Refining a minibinder against YqeC

A surface that mixes charged side chains, exposed backbone and small hydrophobic patches poses a chemical problem: a binder must cover the greasy parts while giving a partner to each polar group it takes out of water. The target here was the selenium-dependent hydroxylase accessory protein YqeC from Eubacteriales, possibly a single domain of it. All structures and changes in binding were computed, and none was checked by experiment.

Target sequence: MDWVRTLQIRPGVTAVIGGGGKTSLLWTLGEELAKKGRKVLLCTTTKIFPFDGLPCVTETGTDALLAARARRNLVCAGTLLDSGKLTAPAAPMAQLQTLFDYVLVEADGSAHLPLKAHAPHEPMIPMEAVQTICVVGASGFGKPIREAAHRPELYARLAGASETDPVTPERAAVVLTAEKLHTRVLVNQAELAVSEAKKLVGLLDCPAVAGSLKLGKIF

Starting binder sequence: MDDDDDDDDDDDEEEWRRIPRRALGNPEALEEFMRKQGYRIPRRNPARRVRAFILRARVWLELADERER

Folding the sequences together gives this model.
Amino acid sequence: MDWVRTLQIRPGVTAVIGGGGKTSLLWTLGEELAKKGRKVLLCTTTKIFPFDGLPCVTETGTDALLAARARRNLVCAGTLLDSGKLTAPAAPMAQLQTLFDYVLVEADGSAHLPLKAHAPHEPMIPMEAVQTICVVGASGFGKPIREAAHRPELYARLAGASETDPVTPERAAVVLTAEKLHTRVLVNQAELAVSEAKKLVGLLDCPAVAGSLKLGKIF
Amino acid sequence: MDDDDDDDDDDDEEEWRRIPRRALGNPEALEEFMRKQGYRIPRRNPARRVRAFILRARVWLELADERER
Repeated sequence: MDWVRTLQIRPGVTAVIGGGGKTSLLWTLGEELAKKGRKVLLCTTTKIFPFDGLPCVTETGTDALLAARARRNLVCAGTLLDSGKLTAPAAPMAQLQTLFDYVLVEADGSAHLPLKAHAPHEPMIPMEAVQTICVVGASGFGKPIREAAHRPELYARLAGASETDPVTPERAAVVLTAEKLHTRVLVNQAELAVSEAKKLVGLLDCPAVAGSLKLGKIF
Repeated sequence: MDDDDDDDDDDDEEEWRRIPRRALGNPEALEEFMRKQGYRIPRRNPARRVRAFILRARVWLELADERER
């Protein structure tokens, strides 16, 4: 599967928002680009756990980043927190984008839920981002909004629904359209609800695909 | 639970709950508040993005008011 081509990932800064597989998308795209010989940085503007088996640069300044880049095509950077999570790198995005062919940024949190609405302080998309991919987890279709969506009160209000109403493709499309945060949508986990995932893709007025990062396929 | 996403809907929420309600009726004041909180206005379609932000901010404040009752 060629996710970089499928999602038309351009050089520069790509932000990833939403739920249902953002970290997996960063890893998948990063590995594909690195195998093609590109220099790639993975980072966050919020908080993520470090990727297993990928050294993370936590030092301030660029010397450690350049050393890591010289040893590997795929690099992680961030500021290490007491919890063991990483937050944003100390270096500004304007600098980071000059050091790597691609910078892939997880730009919000989703409380491990497949869908979300965004509070006013989020997402934290860098101004340098040339595209923003919103991930929607198909595992949420059919479940009550309160069980499937992060910030369920906000999600329900934006959808014109109640927290006890099910997530549907129509409601997800209304929320995505109202927020206007993305340039492209991936409906991930589509193997769990193929008909609903395809219906959501058809309701969106932006480029969108229904797929499975886990299975490596498009539906 | 899938380990695909990390989440942090943290301490920043308290600061954003303090949006001056007067600012919702004054787009310049709202944009200034947003910039002070670190929000970045995208270069493409800035008017559409500001209107979408205003919608989310209004709903957010309405929900906060409902919780205080």

The 69-residue binder began with an aspartate-rich tail that lay near the target's K22 and K47. Its third helix ran across the target's P120, L154 and L158, with salt bridges to R157 and E153. This design was the first lead, and each candidate was made from the current lead and compared with it.

The first candidate carried N26S and R49K, and the predicted effect was neutral. Binder position 26, in a loop, had no steady target contact either way. In helix 3, R49 had hydrogen-bonded to the backbone of the target's K180 and L181, whereas lysine only grazed K180. Those bonds appeared dispensable, but with no gain the lead stayed.

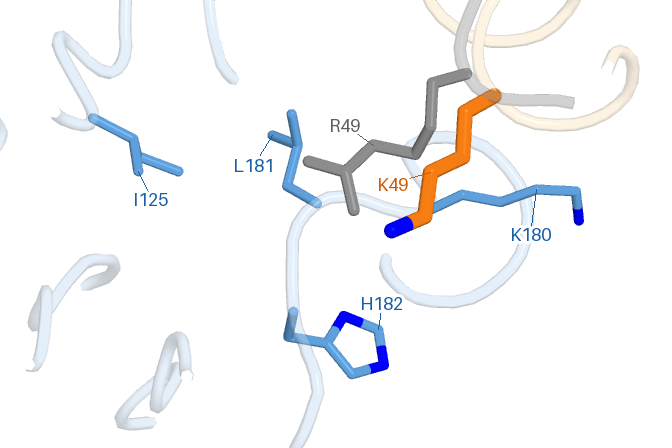
R49K near the target's K180 and L181, with the old side chain gray, the new one orange and target residues blue. These views use one predicted model apiece and draw its polar contacts as dashes; a bond that most other predictions lack is treated as absent in the text.

D6A with E13R was predicted to be tolerated. In the tail, alanine kept contact with the target's F49 but lost I48. In helix 1, reversing the charge removed a salt bridge to the target's R151, at surprisingly little apparent cost. Neither mutation was kept.

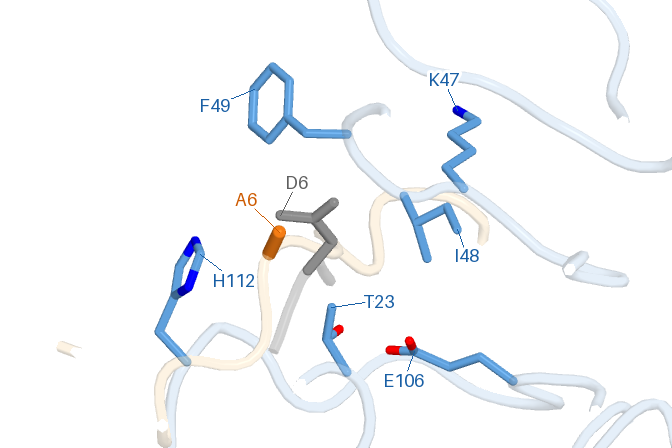
D6A beside the target's K47, I48 and F49.

D12S left the modelled interaction about as strong as before. Serine rested against the target's H121 just as the tail aspartate had, suggesting that this contact did not need a negative charge.

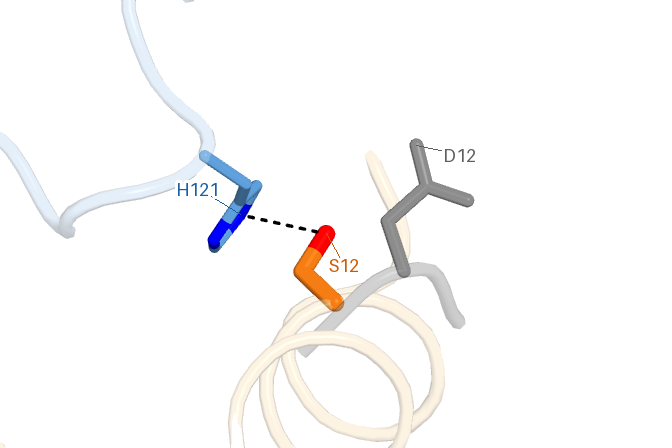
D12S beside the target's H121.

Pairing D6A with D7E gave a candidate level with the lead by the score. Alanine now only brushed the target around K47 and G109, while the longer glutamate left G109 and A111 for a salt bridge with the target's K85. The tail seemed to trade one set of contacts for another.

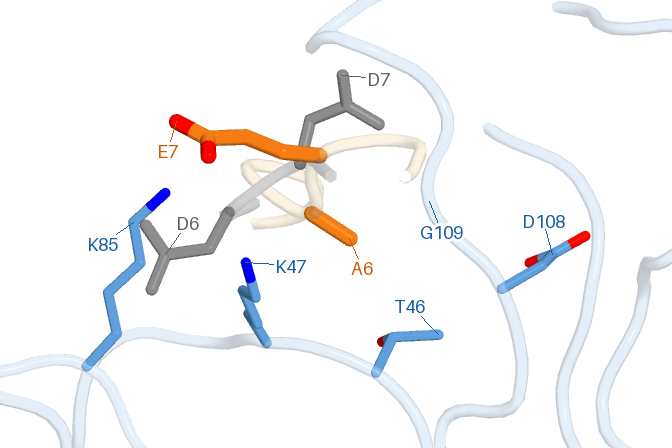
D6A and D7E near the target's K47, K85 and G109, with the old binder laid onto the new pose.

For M1Y with D5S, the predicted effect was again negligible. Neither residue at binder position 1 held a steady contact. D5 had hydrogen-bonded to the target's S110 and the backbone of K22 and T23, and serine lost these bonds. D5 had also sat near the target's like-charged E106, so relief of that repulsion may have offset the loss.

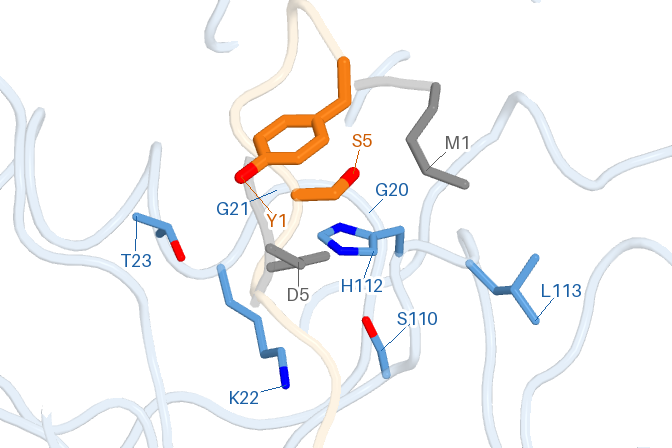
D5S and M1Y, with the target's K22, T23, S110 and H112.

E13R together with R48G was predicted to be tolerated. Arginine at binder position 13 lost contact with the target's H121 and R151. Glycine in helix 3 removed a positive charge from beside the target's K180, but also most of the contact there. The lead was unchanged.

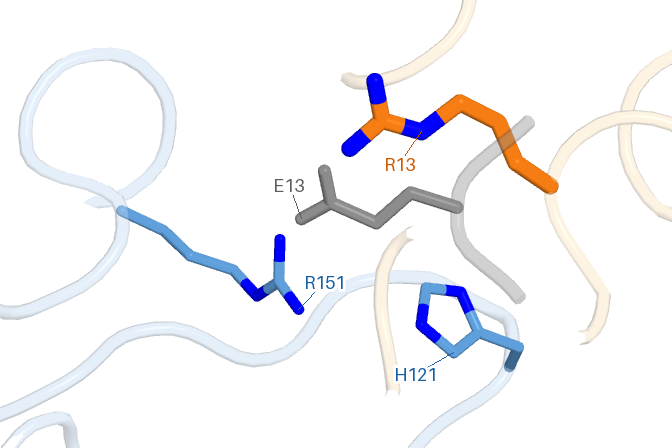
E13R with the target's H121 and R151.

D7E alone made no appreciable difference to the modelled interface's strength. The salt bridge to the target's K85 formed again, replacing contacts with G109 and A111. An exposed ion pair often gains little, because both charges are already well solvated by water.

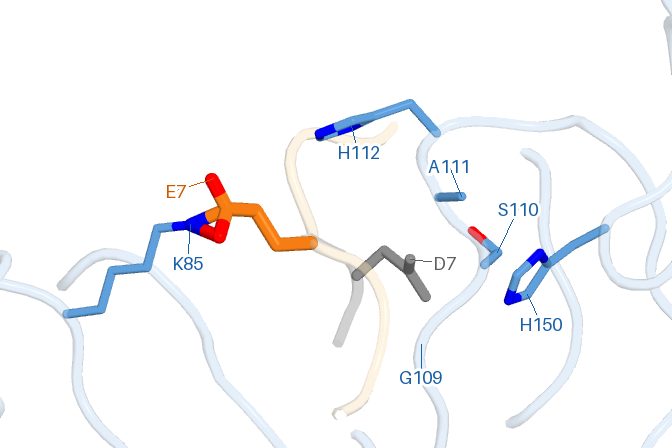
D7E among the target's K85, G109 and A111.

With D5A and E62Y, the modelled interaction got weaker. Alanine could not make the side-chain hydrogen bonds of D5, and tyrosine lacked the charge that had paired E62, in helix 3, with the target's R157. The binder could not be placed reliably, so the new contacts were unknown. The earlier tolerance of serine at position 5 cast suspicion on E62Y without isolating it.

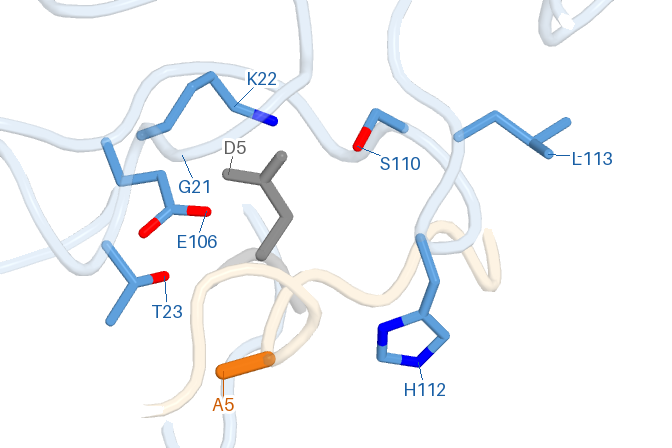
D5A near the target's K22, T23 and S110.

The predicted effect of W60D with R67N was strongly negative. Both sat in helix 3, where W60 had covered the target's A119 and P120, and R67 had formed a salt bridge with its E153. No dependable pose emerged. Putting a small charged group against a nonpolar patch was plausibly costly, although the lost bridge could also have contributed.

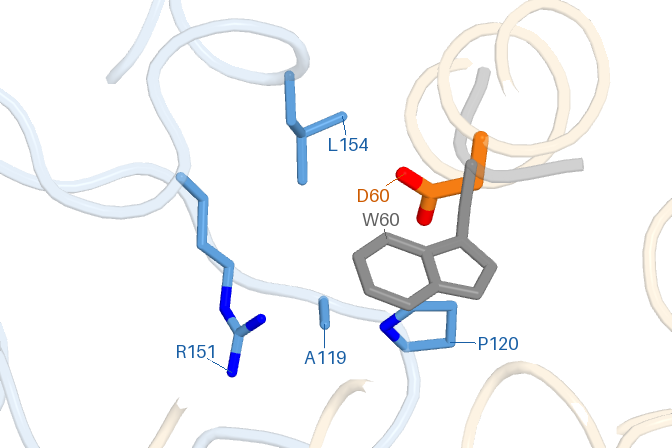
W60D near the target's A119, P120 and L154, with the variant laid onto the earlier design's pose.

P20I, in helix 1, was predicted to be advantageous. Proline had made no steady target contact, whereas isoleucine lay against the target's P120. The pose shifted, bringing the binder's F33 onto P120 and Q37 onto H121, while its I19, R40 and L55 lost their previous contacts. Fuller hydrophobic cover of the proline probably helped, as may the change in backbone flexibility. This became the current lead.

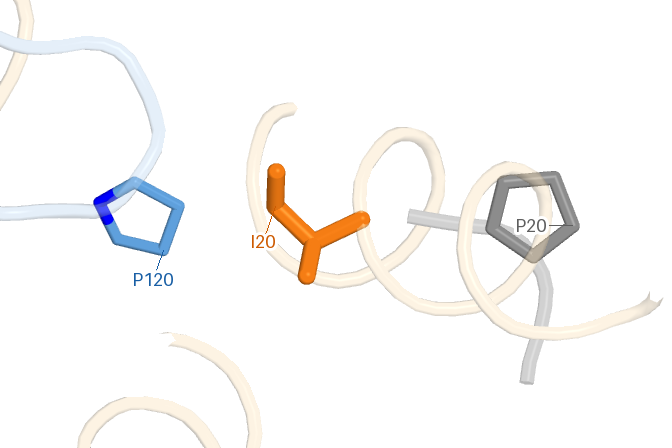
P20I beside the target's P120, with the old binder laid onto the new pose.

On introducing E62W, the modelled interface deteriorated. Tryptophan lay against the target's R157 but could not replace the salt bridge, and the binder's E66 lost its bridge to that arginine too. Together with the E62Y candidate, this suggested that R157 was better served by a carboxylate than by an aromatic ring. E62 stayed.

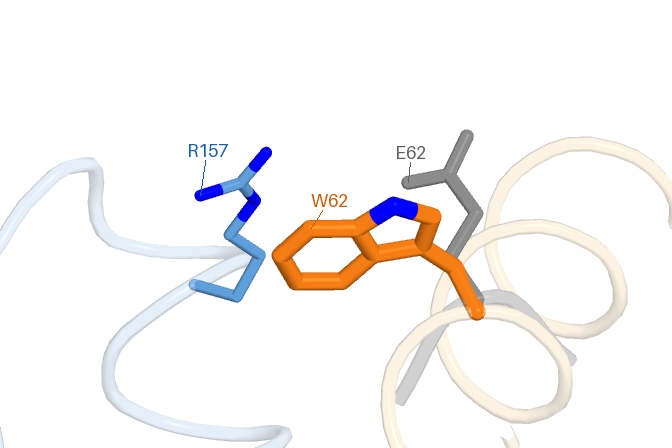
E62W beside the target's R157.

D5E with D9Y matched the current lead by the score. In this pose, either acid at binder position 5 only skimmed the target's K85. Tyrosine gave position 9 a new contact with the target's R151, yet this brought no predicted gain, and both tail mutations were dropped.

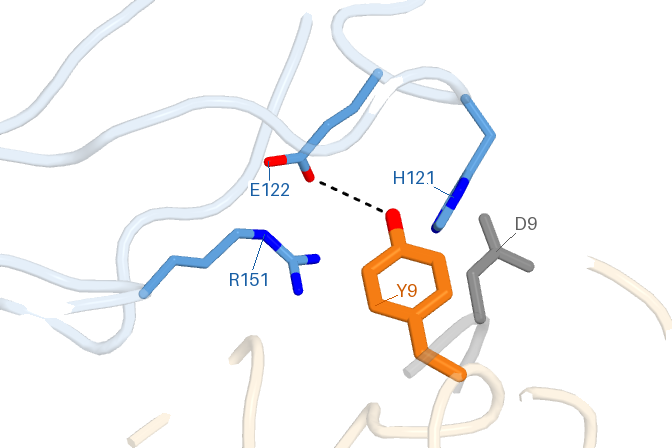
D9Y near the target's H121, E122 and R151.

Y39I and R40K, in the loop after helix 2, made the modelled interaction stronger. Isoleucine kept contact with the target's L181 but gave up tyrosine's hydrogen bond to the E122 backbone. Lysine bonded to the target's A129 backbone, whereas arginine had also reached V130. Elsewhere, the binder's W60 gained contact with H121. Smaller side chains may have let the binder settle better, though the contacts did not clearly explain the gain. Both mutations entered the current lead.

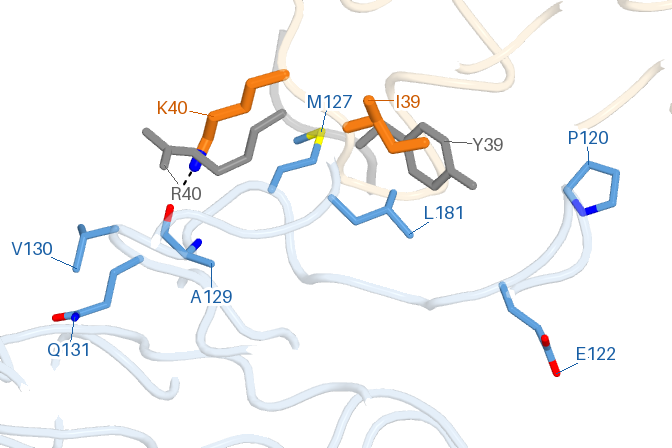
Y39I and R40K near the target's E122, A129, V130 and L181.

The predicted effect of D3A with D9Y was neutral. Alanine lost a glancing contact with the target's T23 and H112. In this lead, D9 bridged to the target's R151 while sitting near its like-charged E122, so tyrosine removed both an attraction and a repulsion, which may have cancelled.

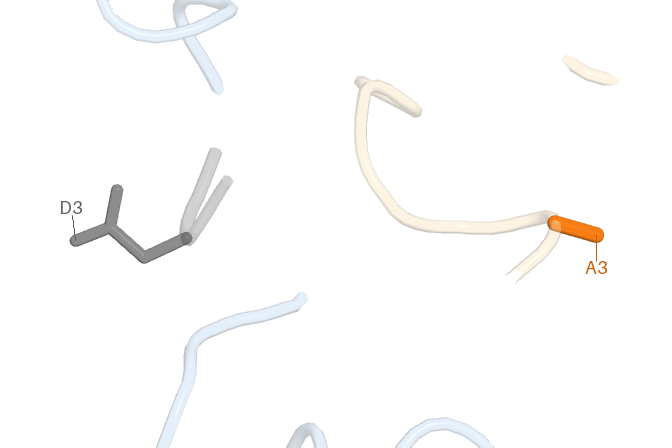
D3A, with the old binder laid onto the new pose and no target residue close enough to draw.

D3T was predicted to be tolerated. Threonine held no steady target contact and, as in the preceding candidate, the binder's D8 lost its salt bridge to the target's K47. Neither contact seemed to matter much, and the lead stood.

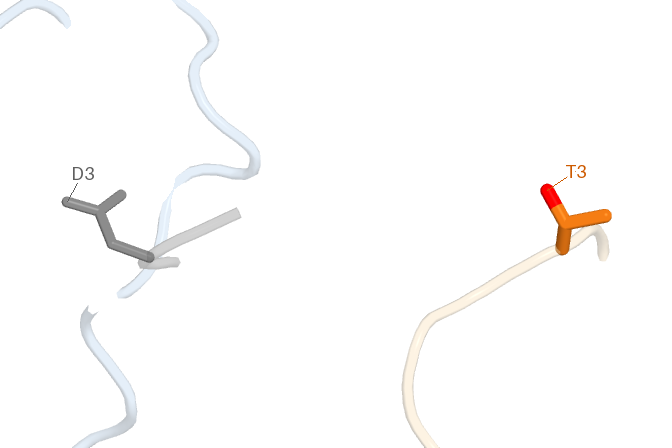
D3T, with the old binder laid onto the new pose and no target residue within drawing range.

The candidate with F33Q and R49K was superior by the score. In helix 2, glutamine gave up phenylalanine's contacts with the target's P120 and H121, while lysine lost arginine's hydrogen bond to the K180 backbone. The new contacts arose elsewhere: the binder's Q37 met M124, L55 returned to L158, and D3 hydrogen-bonded to S24, although W60 left L154. Removing the ring may have allowed a better fit, but neither mutation was tested alone. Both were kept.

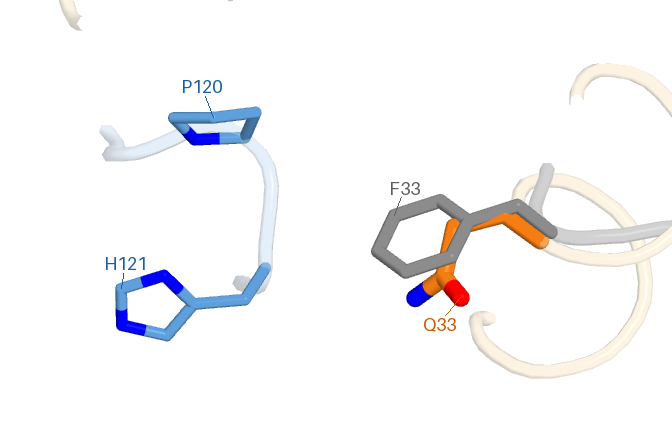
F33Q near the target's P120 and H121.

That candidate was the best overall. Carrying P20I, F33Q, Y39I, R40K and R49K, it had a confidently modelled interface and was predicted to bind far better than the starting design.

Final binder sequence: MDDDDDDDDDDDEEEWRRIIRRALGNPEALEEQMRKQGIKIPRRNPARKVRAFILRARVWLELADERER

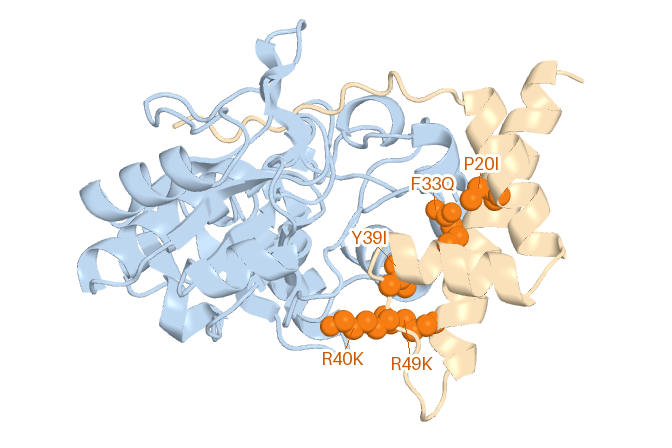
The whole final complex, with the target pale blue, the binder pale orange and side chains that differ from the start as orange spheres.

For this target, the predictions favored hydrophobic cover around P120, supplied by the binder's I20, F53, A57 and W60, with W16 against the neighboring H121. Aliphatic side chains at binder positions 55, 59 and 63 covered the target's L154 and L158, and I39 met L181. Exposed target backbone from H118 to A129 took hydrogen bonds from the binder's R56, Q37, G38 and K40. Charges were matched along helix 3, with acidic E62 and E66 facing the target's R157, and basic R67 facing E153. Several of these roles rested on modelled contacts alone, since the positions were never varied.

The predictions argued against an aromatic residue at binder position 62, and against replacing W60 and R67 together with small polar residues. They favored smaller side chains at positions 33, 39, 40 and 49 only in the combinations tried. The acidic tail changed partners readily, and mutating it to add isolated contacts brought no predicted benefit.